Researcher: The target is the ClpS core domain-containing adaptor protein from Coscinodiscophyceae: MTLSAGPAVLDKPATKKEEKVDKEAKKESAGAKSKGWAVRLYNDPMNKREFVARCLTEVCGLNDGSAYQVMMAAHQFGRSVIGNYHLEMAELYRDQLTEHGLVVDMVPLDDE

The starting antibody Fv, numbered sequentially along each chain, is: VH: QVQLQQSGAELVKPGASVKLSCKASGYIFTDYDMNWVRQRPEQGLEWIGWIVVVIGLIQYNEKFKGKATLTTDTSSSTAYMQLSRLTSEDSAVYFCARGGEMNRLAYWGQGTLVTVSA VL: DIVMTQSPATLSVTPGDRVSLSCRASQSIGNYLHWYQQKSHESPRLLIKYASDLLSGIPSRFSGSGSGSDFTLSINSVEPEDVGVYYCQNTISTPYTFGAGTKLELK

In silico complex, binder last:
């Protein structure tokens, strides 16, 4: 019921577009290439809620409301989806959020 | 094509431990979560827990904390579940299942029967 | 824990019948509800994801509806191969609980 509407959180990405992701382009994920990847946020009691929401805004470009909803869903349900992205952007956001100390991963979208 | 091949049936005595395996093929093992589900005779399905393979994060159903221990070996694309201090109540079929986004379970192993008998 | 309550426990049908299986969550789970079919001596098979999205390869006689806490799996014309147990599962939060199942059998 209160889970995020994925498309609403896919604002324009952060502007940092460097070549650091070319090594990860060699990684192949069966069945995921045409639909993209979900970047997921995990609840982590070591991080304050305001800090988590700010990271989502600054790294992933979420507006304040969406960032709060994603953070609160992770808090309430243990895990939430930040957004769905093409491979290179998903890897960038996953790496940058991890660098800030958040627990995140990415998973290929449904292969049906 | 995605396949999850589980280890063979186990017949064990009370108090023992067993380690069940689930070998994945047909996809990149670290891209997905692995889930474990128990089905006791004439009963339904019980979610045991998942492991997020790439980061090693594990979530257990509280009912199974202390009973089940989930691990993986990424070099062999294999997930493991160790069941400890077995009693007759642990006799069941145990499934592994690959989780995707929001953990719907589209791919299941064939199940491993564990029988605990004195 | 979120309790998933399925009814009826057993449903006896004749091929061609239209049937509905109920699943109720003890609190709202949005559309994070999935339906599985398990035939005798087989692993569960995912039929419907996110309450209403039919998986590829599943016959169109199956459909799902509902959101929040009340969900329904419908079979608009039962076939003999549909015999088995049907489970619903919440995936909004751990534990990802299943209902007790509805056994579909032929009269």
């Amino acid at each position: 019921m209160t889970l995020s509407a994925g498309p609403a959180v896919l604002d324009k990405p952060a502007t940092k577009k460097e070549e650091k992701v070319d090594k990860e382009a060699k990684k192949e994920s069966a069945g995921a290439k045409s639909k993209g990847w979900a970047v997921r946020l995990y609840n982590d009691p070591m991080n304050k809620r305001e800090f988590v929401a700010r990271c989502l805004t600054e790294v992933c470009g979420l507006n304040d409301g969406s960032a709060y909803q994603v953070m609160m869903a992770a808090h309430q349900f243990g895990r939430s989806v930040i957004g769905n992205y093409h491979l290179e952007m998903a890897e960038l956001y996953r790496d940058q959020l991890t660098e800030h100390g958040l627990v995140v991963d990415m998973v290929p979208l449904d292969d049906e | 094509q995605v396949q999850l091949q589980q280890s063979g049936a186990e017949l064990v005595k009370p108090g023992a431990s067993v380690k069940l395996s689930c070998k994945a093929s047909g996809y990149i093992f670290t891209d997905y979560d692995m889930n474990w589900v128990r089905q006791r005779p004439e009963q339904g399905l019980e979610w045991i827990g998942w492991i997020v393979v790439v980061i090693g994060l594990i979530q257990y159903n509280e009912k199974f904390k202390g009973k089940a221990t989930l691990t993986t070996d990424t070099s062999s694309s294999t997930a493991y579940m160790q069941l400890s201090r077995l009693t007759s109540e642990d006799s069941a079929v145990y499934f592994c299942a690959r989780g995707g986004e929001m953990n719907r379970l589209a791919y299941w192993g064939q199940g491993t029967l564990v029988t605990v008998s004195a | 824990d979120i309790v998933m309550t399925q009814s009826p426990a057993t449903l006896s049908v004749t091929p061609g019948d239209r049937v509905s299986l109920s699943c109720r969550a003890s609190q709202s789970i949005g559309n994070y509800l999935h339906w599985y079919q398990q035939k005798s001596h087989e692993s569960p098979r995912l039929l419907i994801k996110y309450a209403s999205d039919l998986l590829s390869g599943i016959p169109s006689r199956f459909s799902g509806s509902g959101s929040g806490s009340d969900f329904t799996l419908s079979i608009n014309s039962v076939e003999p191969e549909d015999v088995g147990v049907y489970y619903c599962q919440n995936t909004i939060s751990t534990p990802y609980t299943f209902g007790a199942g509805t056994k579909l059998e032929l009269k």

All structures and binding outcomes here are computed, and none is measured.

What does heavy R98E do?

Modeller: It is predicted to diminish binding. R98, in CDR-H3, forms a salt bridge with target D111. Glutamate would put like charges together, and the model finds no reliable pose.

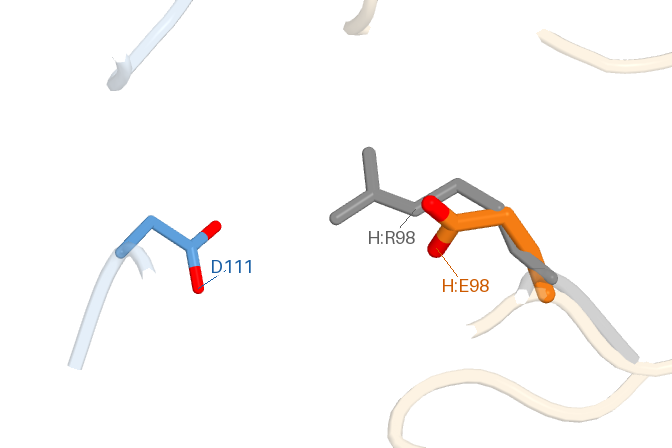
Heavy R98E, overlaid on the earlier pose near target D111, with the old side chain gray, the new orange and target residues blue. Here and below, any dashes link polar atoms that lie close in one sampled model; only those that persist from model to model count as bonds in the text.

Researcher: How about heavy Y32P with light L54F?

Modeller: Predicted binding diminishes. In CDR-H1, Y32 rests against target V107 and P108; proline gives up both, and the pose moves. Light position 54 has no lasting contact either way, so the lost ring is the likelier cause, though neither mutation is isolated.

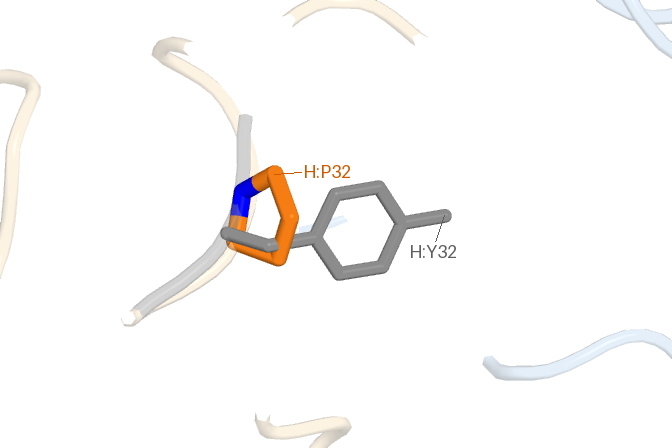
Heavy Y32P, with no target residue near enough to draw.

Researcher: And light Y96K?

Modeller: This candidate is also predicted to diminish binding. The CDR-L3 tyrosine hydrogen-bonds to target R79. With lysine no dependable pose emerges, plausibly because a positive charge now faces that arginine.

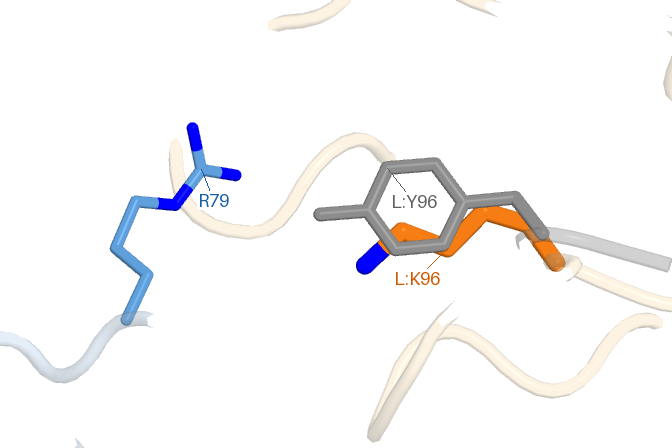
Light Y96K beside target R79.

Researcher: What happens with heavy Y32R/L57K?

Modeller: The pair is predicted to boost binding and becomes the reference. Where tyrosine only packed, R32 forms a salt bridge with target D110 and hydrogen-bonds to the backbone of P108 and L109. K57, in CDR-H2, lies against target Y42 as leucine did. The pose shifts, and heavy E101 gains hydrogen bonds. Arginine suits this acidic end of the target, but the mutations share the credit.

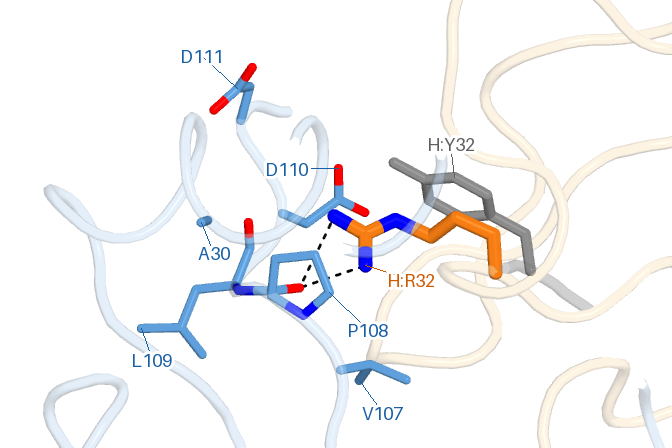
Heavy Y32R near target P108, L109 and D110.

Researcher: What about heavy D33T?

Modeller: It is predicted to diminish binding sharply. D33, in CDR-H1, forms salt bridges with target R40 and R79. Neutral threonine cannot replace that charge pairing, and the pose becomes uncertain.

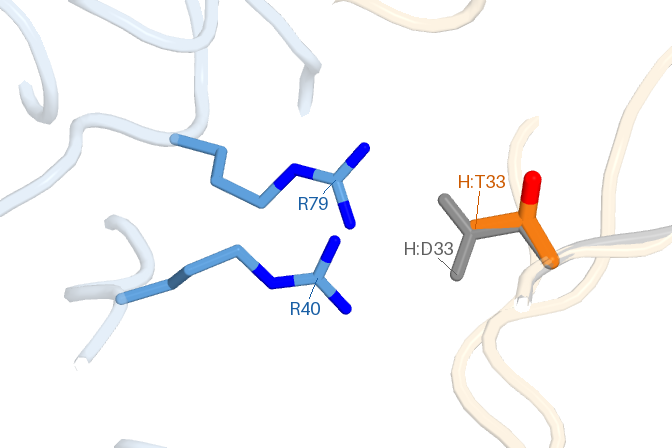
Heavy D33T on the earlier pose, with target R40 and R79.

Researcher: And heavy E101V?

Modeller: A boost in binding is predicted, making this the new reference. The CDR-H3 glutamate packs against target A38, L109 and D110, but holds its negative charge near D110. In a shifted pose, valine keeps that packing, and its backbone hydrogen-bonds to target R40 and D110. Relief from repulsion probably outweighs a lost salt bridge between heavy R98 and target D110.

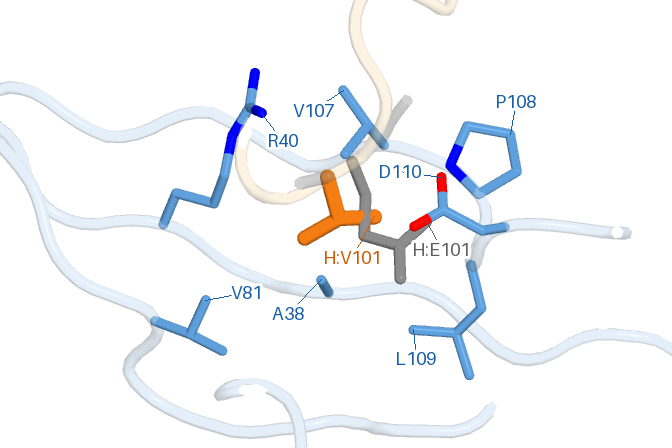
Heavy E101V among target A38, R40, L109 and D110.

Researcher: How does heavy D31Y fare?

Modeller: Predicted binding is essentially unchanged, so the reference stays. This CDR-H1 aspartate touches target P108, and tyrosine reaches W37 as well. Heavy I55 loses contact with target D105, perhaps offsetting the gain.

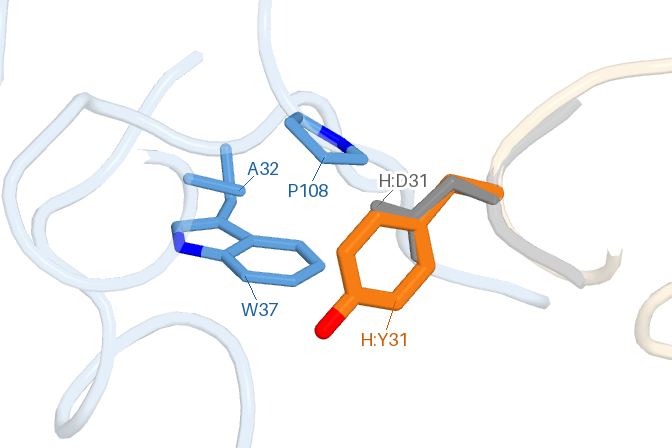
Heavy D31Y near target W37 and P108.

Researcher: And light I92F?

Modeller: It leaves predicted binding about level and is not kept. In CDR-L3, isoleucine only grazes target F77, while phenylalanine packs against it. Heavy K57 also gains a hydrogen bond to the backbone of target N43. The contacts don't explain why neither helps.

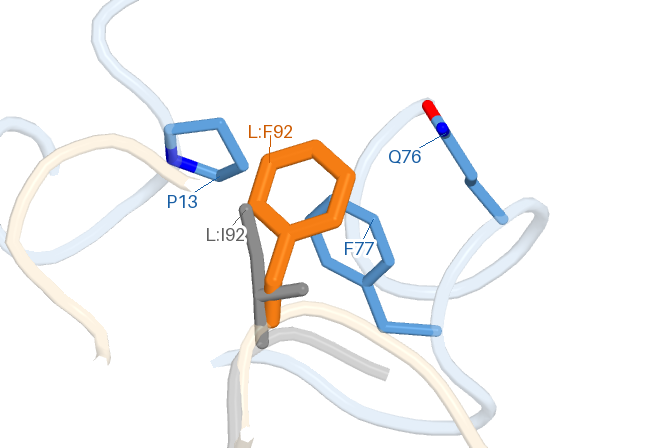
Light I92F beside target Q76 and F77.

Researcher: What does heavy V52P/V101L do?

Modeller: Together they are predicted to diminish binding greatly. P52, in CDR-H2, still meets target Y42. L101 retains target A38 and L109, but loses the backbone hydrogen bonds to R40 and D110 as the pose moves. Leucine may fit poorly, or proline may distort its loop; the two can't be separated here.

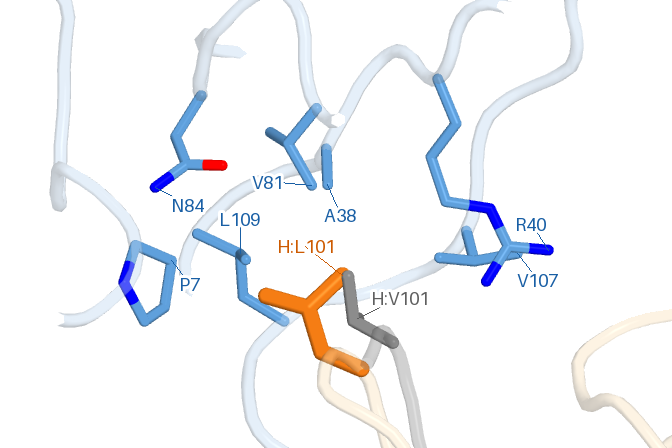
Heavy V101L near target A38, R40 and L109.

Researcher: What about heavy R32N?

Modeller: The model predicts greatly diminished binding. Shorter, uncharged asparagine merely brushes target V107, P108 and D110, losing arginine's salt bridge and hydrogen bonds. Heavy R98 pairs with target D110 in the shifted pose, apparently without compensating. This single mutation suggests that arginine's reach and charge matter here.

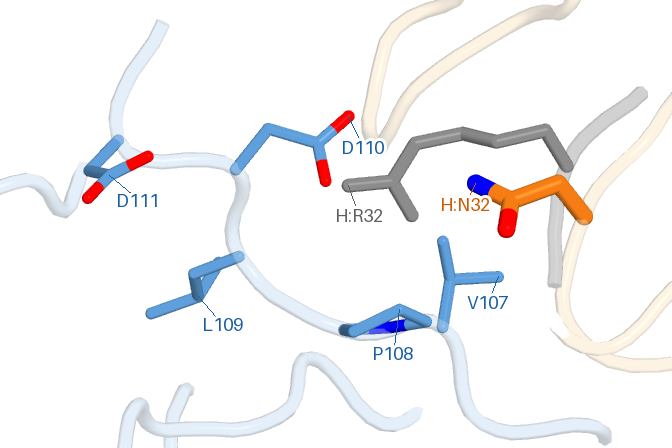
Heavy R32N near target V107, P108 and D110.

Researcher: And heavy D31Y/I55R?

Modeller: Predicted binding diminishes steeply. Y31 again adds target W37. In CDR-H2, R55 keeps isoleucine's contacts with target Y42 and D105 and adds a hydrogen bond to the V104 backbone, but the pose shifts and heavy V52 leaves Y42. Since D31Y alone changes little, I55R is the likelier cause, perhaps by disturbing the hydrophobic packing around Y42.

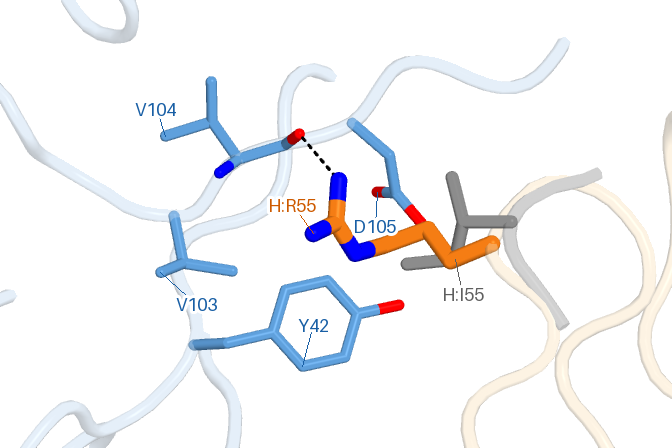
Heavy I55R near target Y42, V104 and D105.

Researcher: How about light S93G?

Modeller: It is predicted to boost binding, and the reference now includes it. Serine in CDR-L3 sits against target F77, whereas glycine hardly reaches it, and heavy N103 loses a hydrogen bond to target R79. These losses don't explain the gain; glycine may let the loop settle more comfortably.

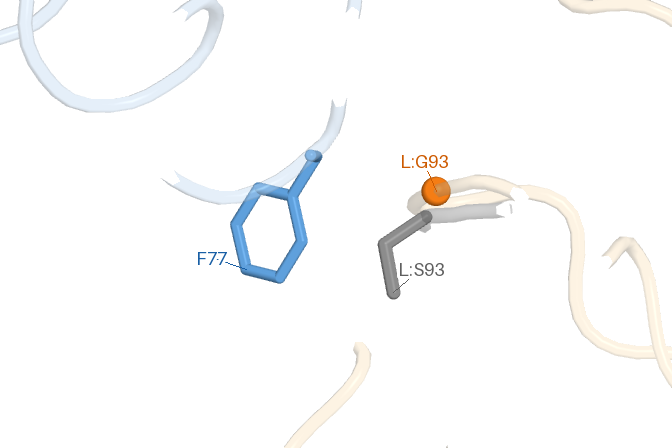
Light S93G beside target F77.

Researcher: What happens with heavy D31Y/V54Y?

Modeller: This pair is predicted to diminish binding. Y31 adds target W37 to its P108 contact. In CDR-H2, V54 packs against target D105, but tyrosine leaves it and only skims R94. The pose shifts, bringing heavy D33 near the like charge of target D105. D31Y's earlier neutrality points toward V54Y.

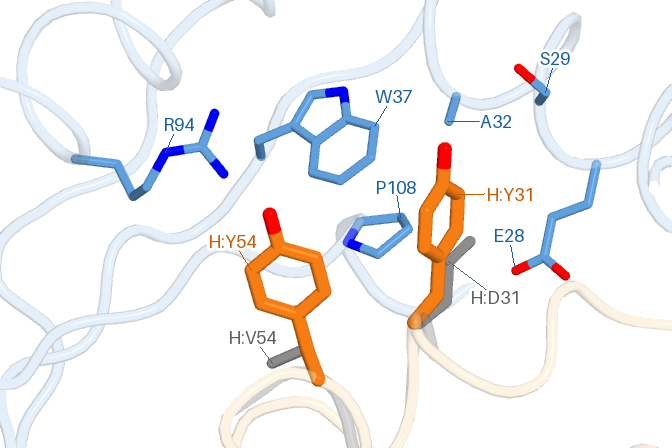
Heavy D31Y/V54Y with target W37, R94 and P108.

Researcher: And heavy V54Y with light G93I?

Modeller: Binding is predicted to diminish markedly. Y54 trades target D105 for packing and a hydrogen bond with R94, while light I93 restores contact with target F77. Heavy R32 and V101 each lose a hydrogen bond, and heavy D33 again approaches target D105. Either larger side chain could be responsible.

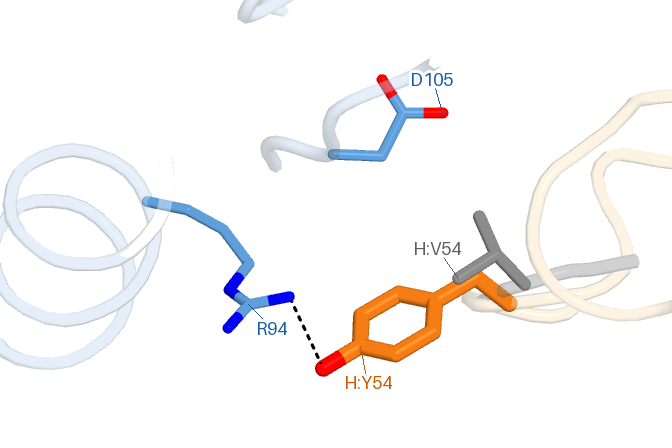
Heavy V54Y with target R94 and D105.

Researcher: What about heavy W50Y?

Modeller: Little change in binding is predicted, and the reference stands. Tryptophan in CDR-H2 lies against target Y42; the smaller tyrosine meets R79 instead, and heavy N103 regains its hydrogen bond to that arginine. The exchange appears roughly even.

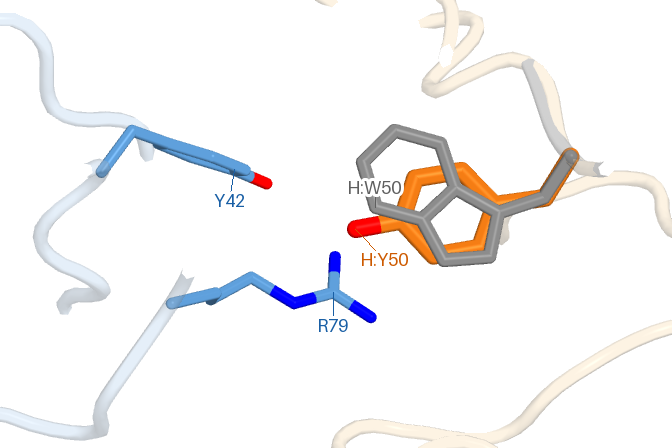
Heavy W50Y with target Y42 and R79.

Researcher: And heavy V54Y/R104P?

Modeller: Diminished binding is the prediction. Y54 again swaps target D105 for a hydrogen bond to R94. In CDR-H3, R104 forms a salt bridge with target D110 and a hydrogen bond to the E112 backbone; proline holds neither, and the pose moves. Both mutations may contribute.

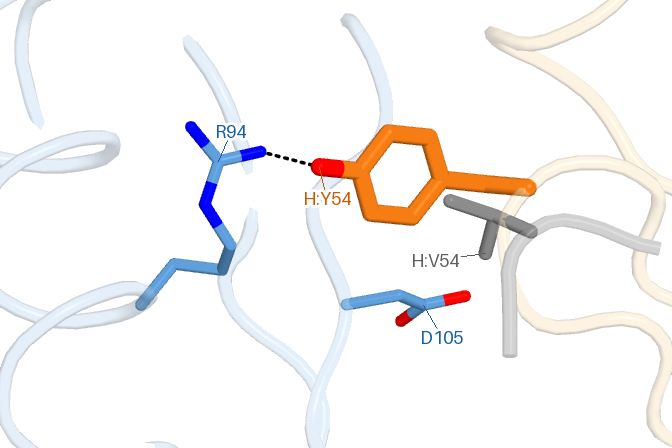
Heavy V54Y near target R94 and D105.

Researcher: Which design is best overall?

Modeller: The one carrying heavy Y32R/L57K/E101V and light S93G, predicted to bind far better than the start, with a confidently modelled interface: VH: QVQLQQSGAELVKPGASVKLSCKASGYIFTDRDMNWVRQRPEQGLEWIGWIVVVIGKIQYNEKFKGKATLTTDTSSSTAYMQLSRLTSEDSAVYFCARGGVMNRLAYWGQGTLVTVSA VL: DIVMTQSPATLSVTPGDRVSLSCRASQSIGNYLHWYQQKSHESPRLLIKYASDLLSGIPSRFSGSGSGSDFTLSINSVEPEDVGVYYCQNTIGTPYTFGAGTKLELK

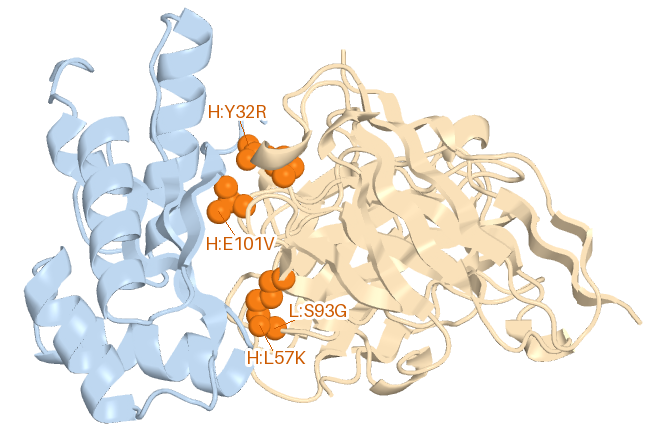
The final complex, target pale blue and binder pale orange, with side chains that differ from the start as orange spheres.

Researcher: What does this target want from a binder?

Modeller: The predictions favor matching charge to two patches. The target's acidic end, D110 to E112, suits arginines at heavy 32, 98 and 104, with small, uncharged valine at heavy 101 against target A38 and L109. Target R40 and R79 call for an acid at heavy 33, and R79 favors tyrosine over lysine at light 96.

Around target Y42 and D105, compact hydrophobic residues at heavy 52, 54 and 55 are favored, with either tryptophan or tyrosine at heavy 50. Near target F77, glycine does best at light 93. Extra aromatic contact at heavy 31 or light 92 brings no predicted gain.

The predictions argue against acids at heavy 98 or 101 and against removing the charge at heavy 32 or 33. Candidates with a new proline, tyrosine at heavy 54 or arginine at heavy 55 also fare worse, though those mutations only appear in pairs.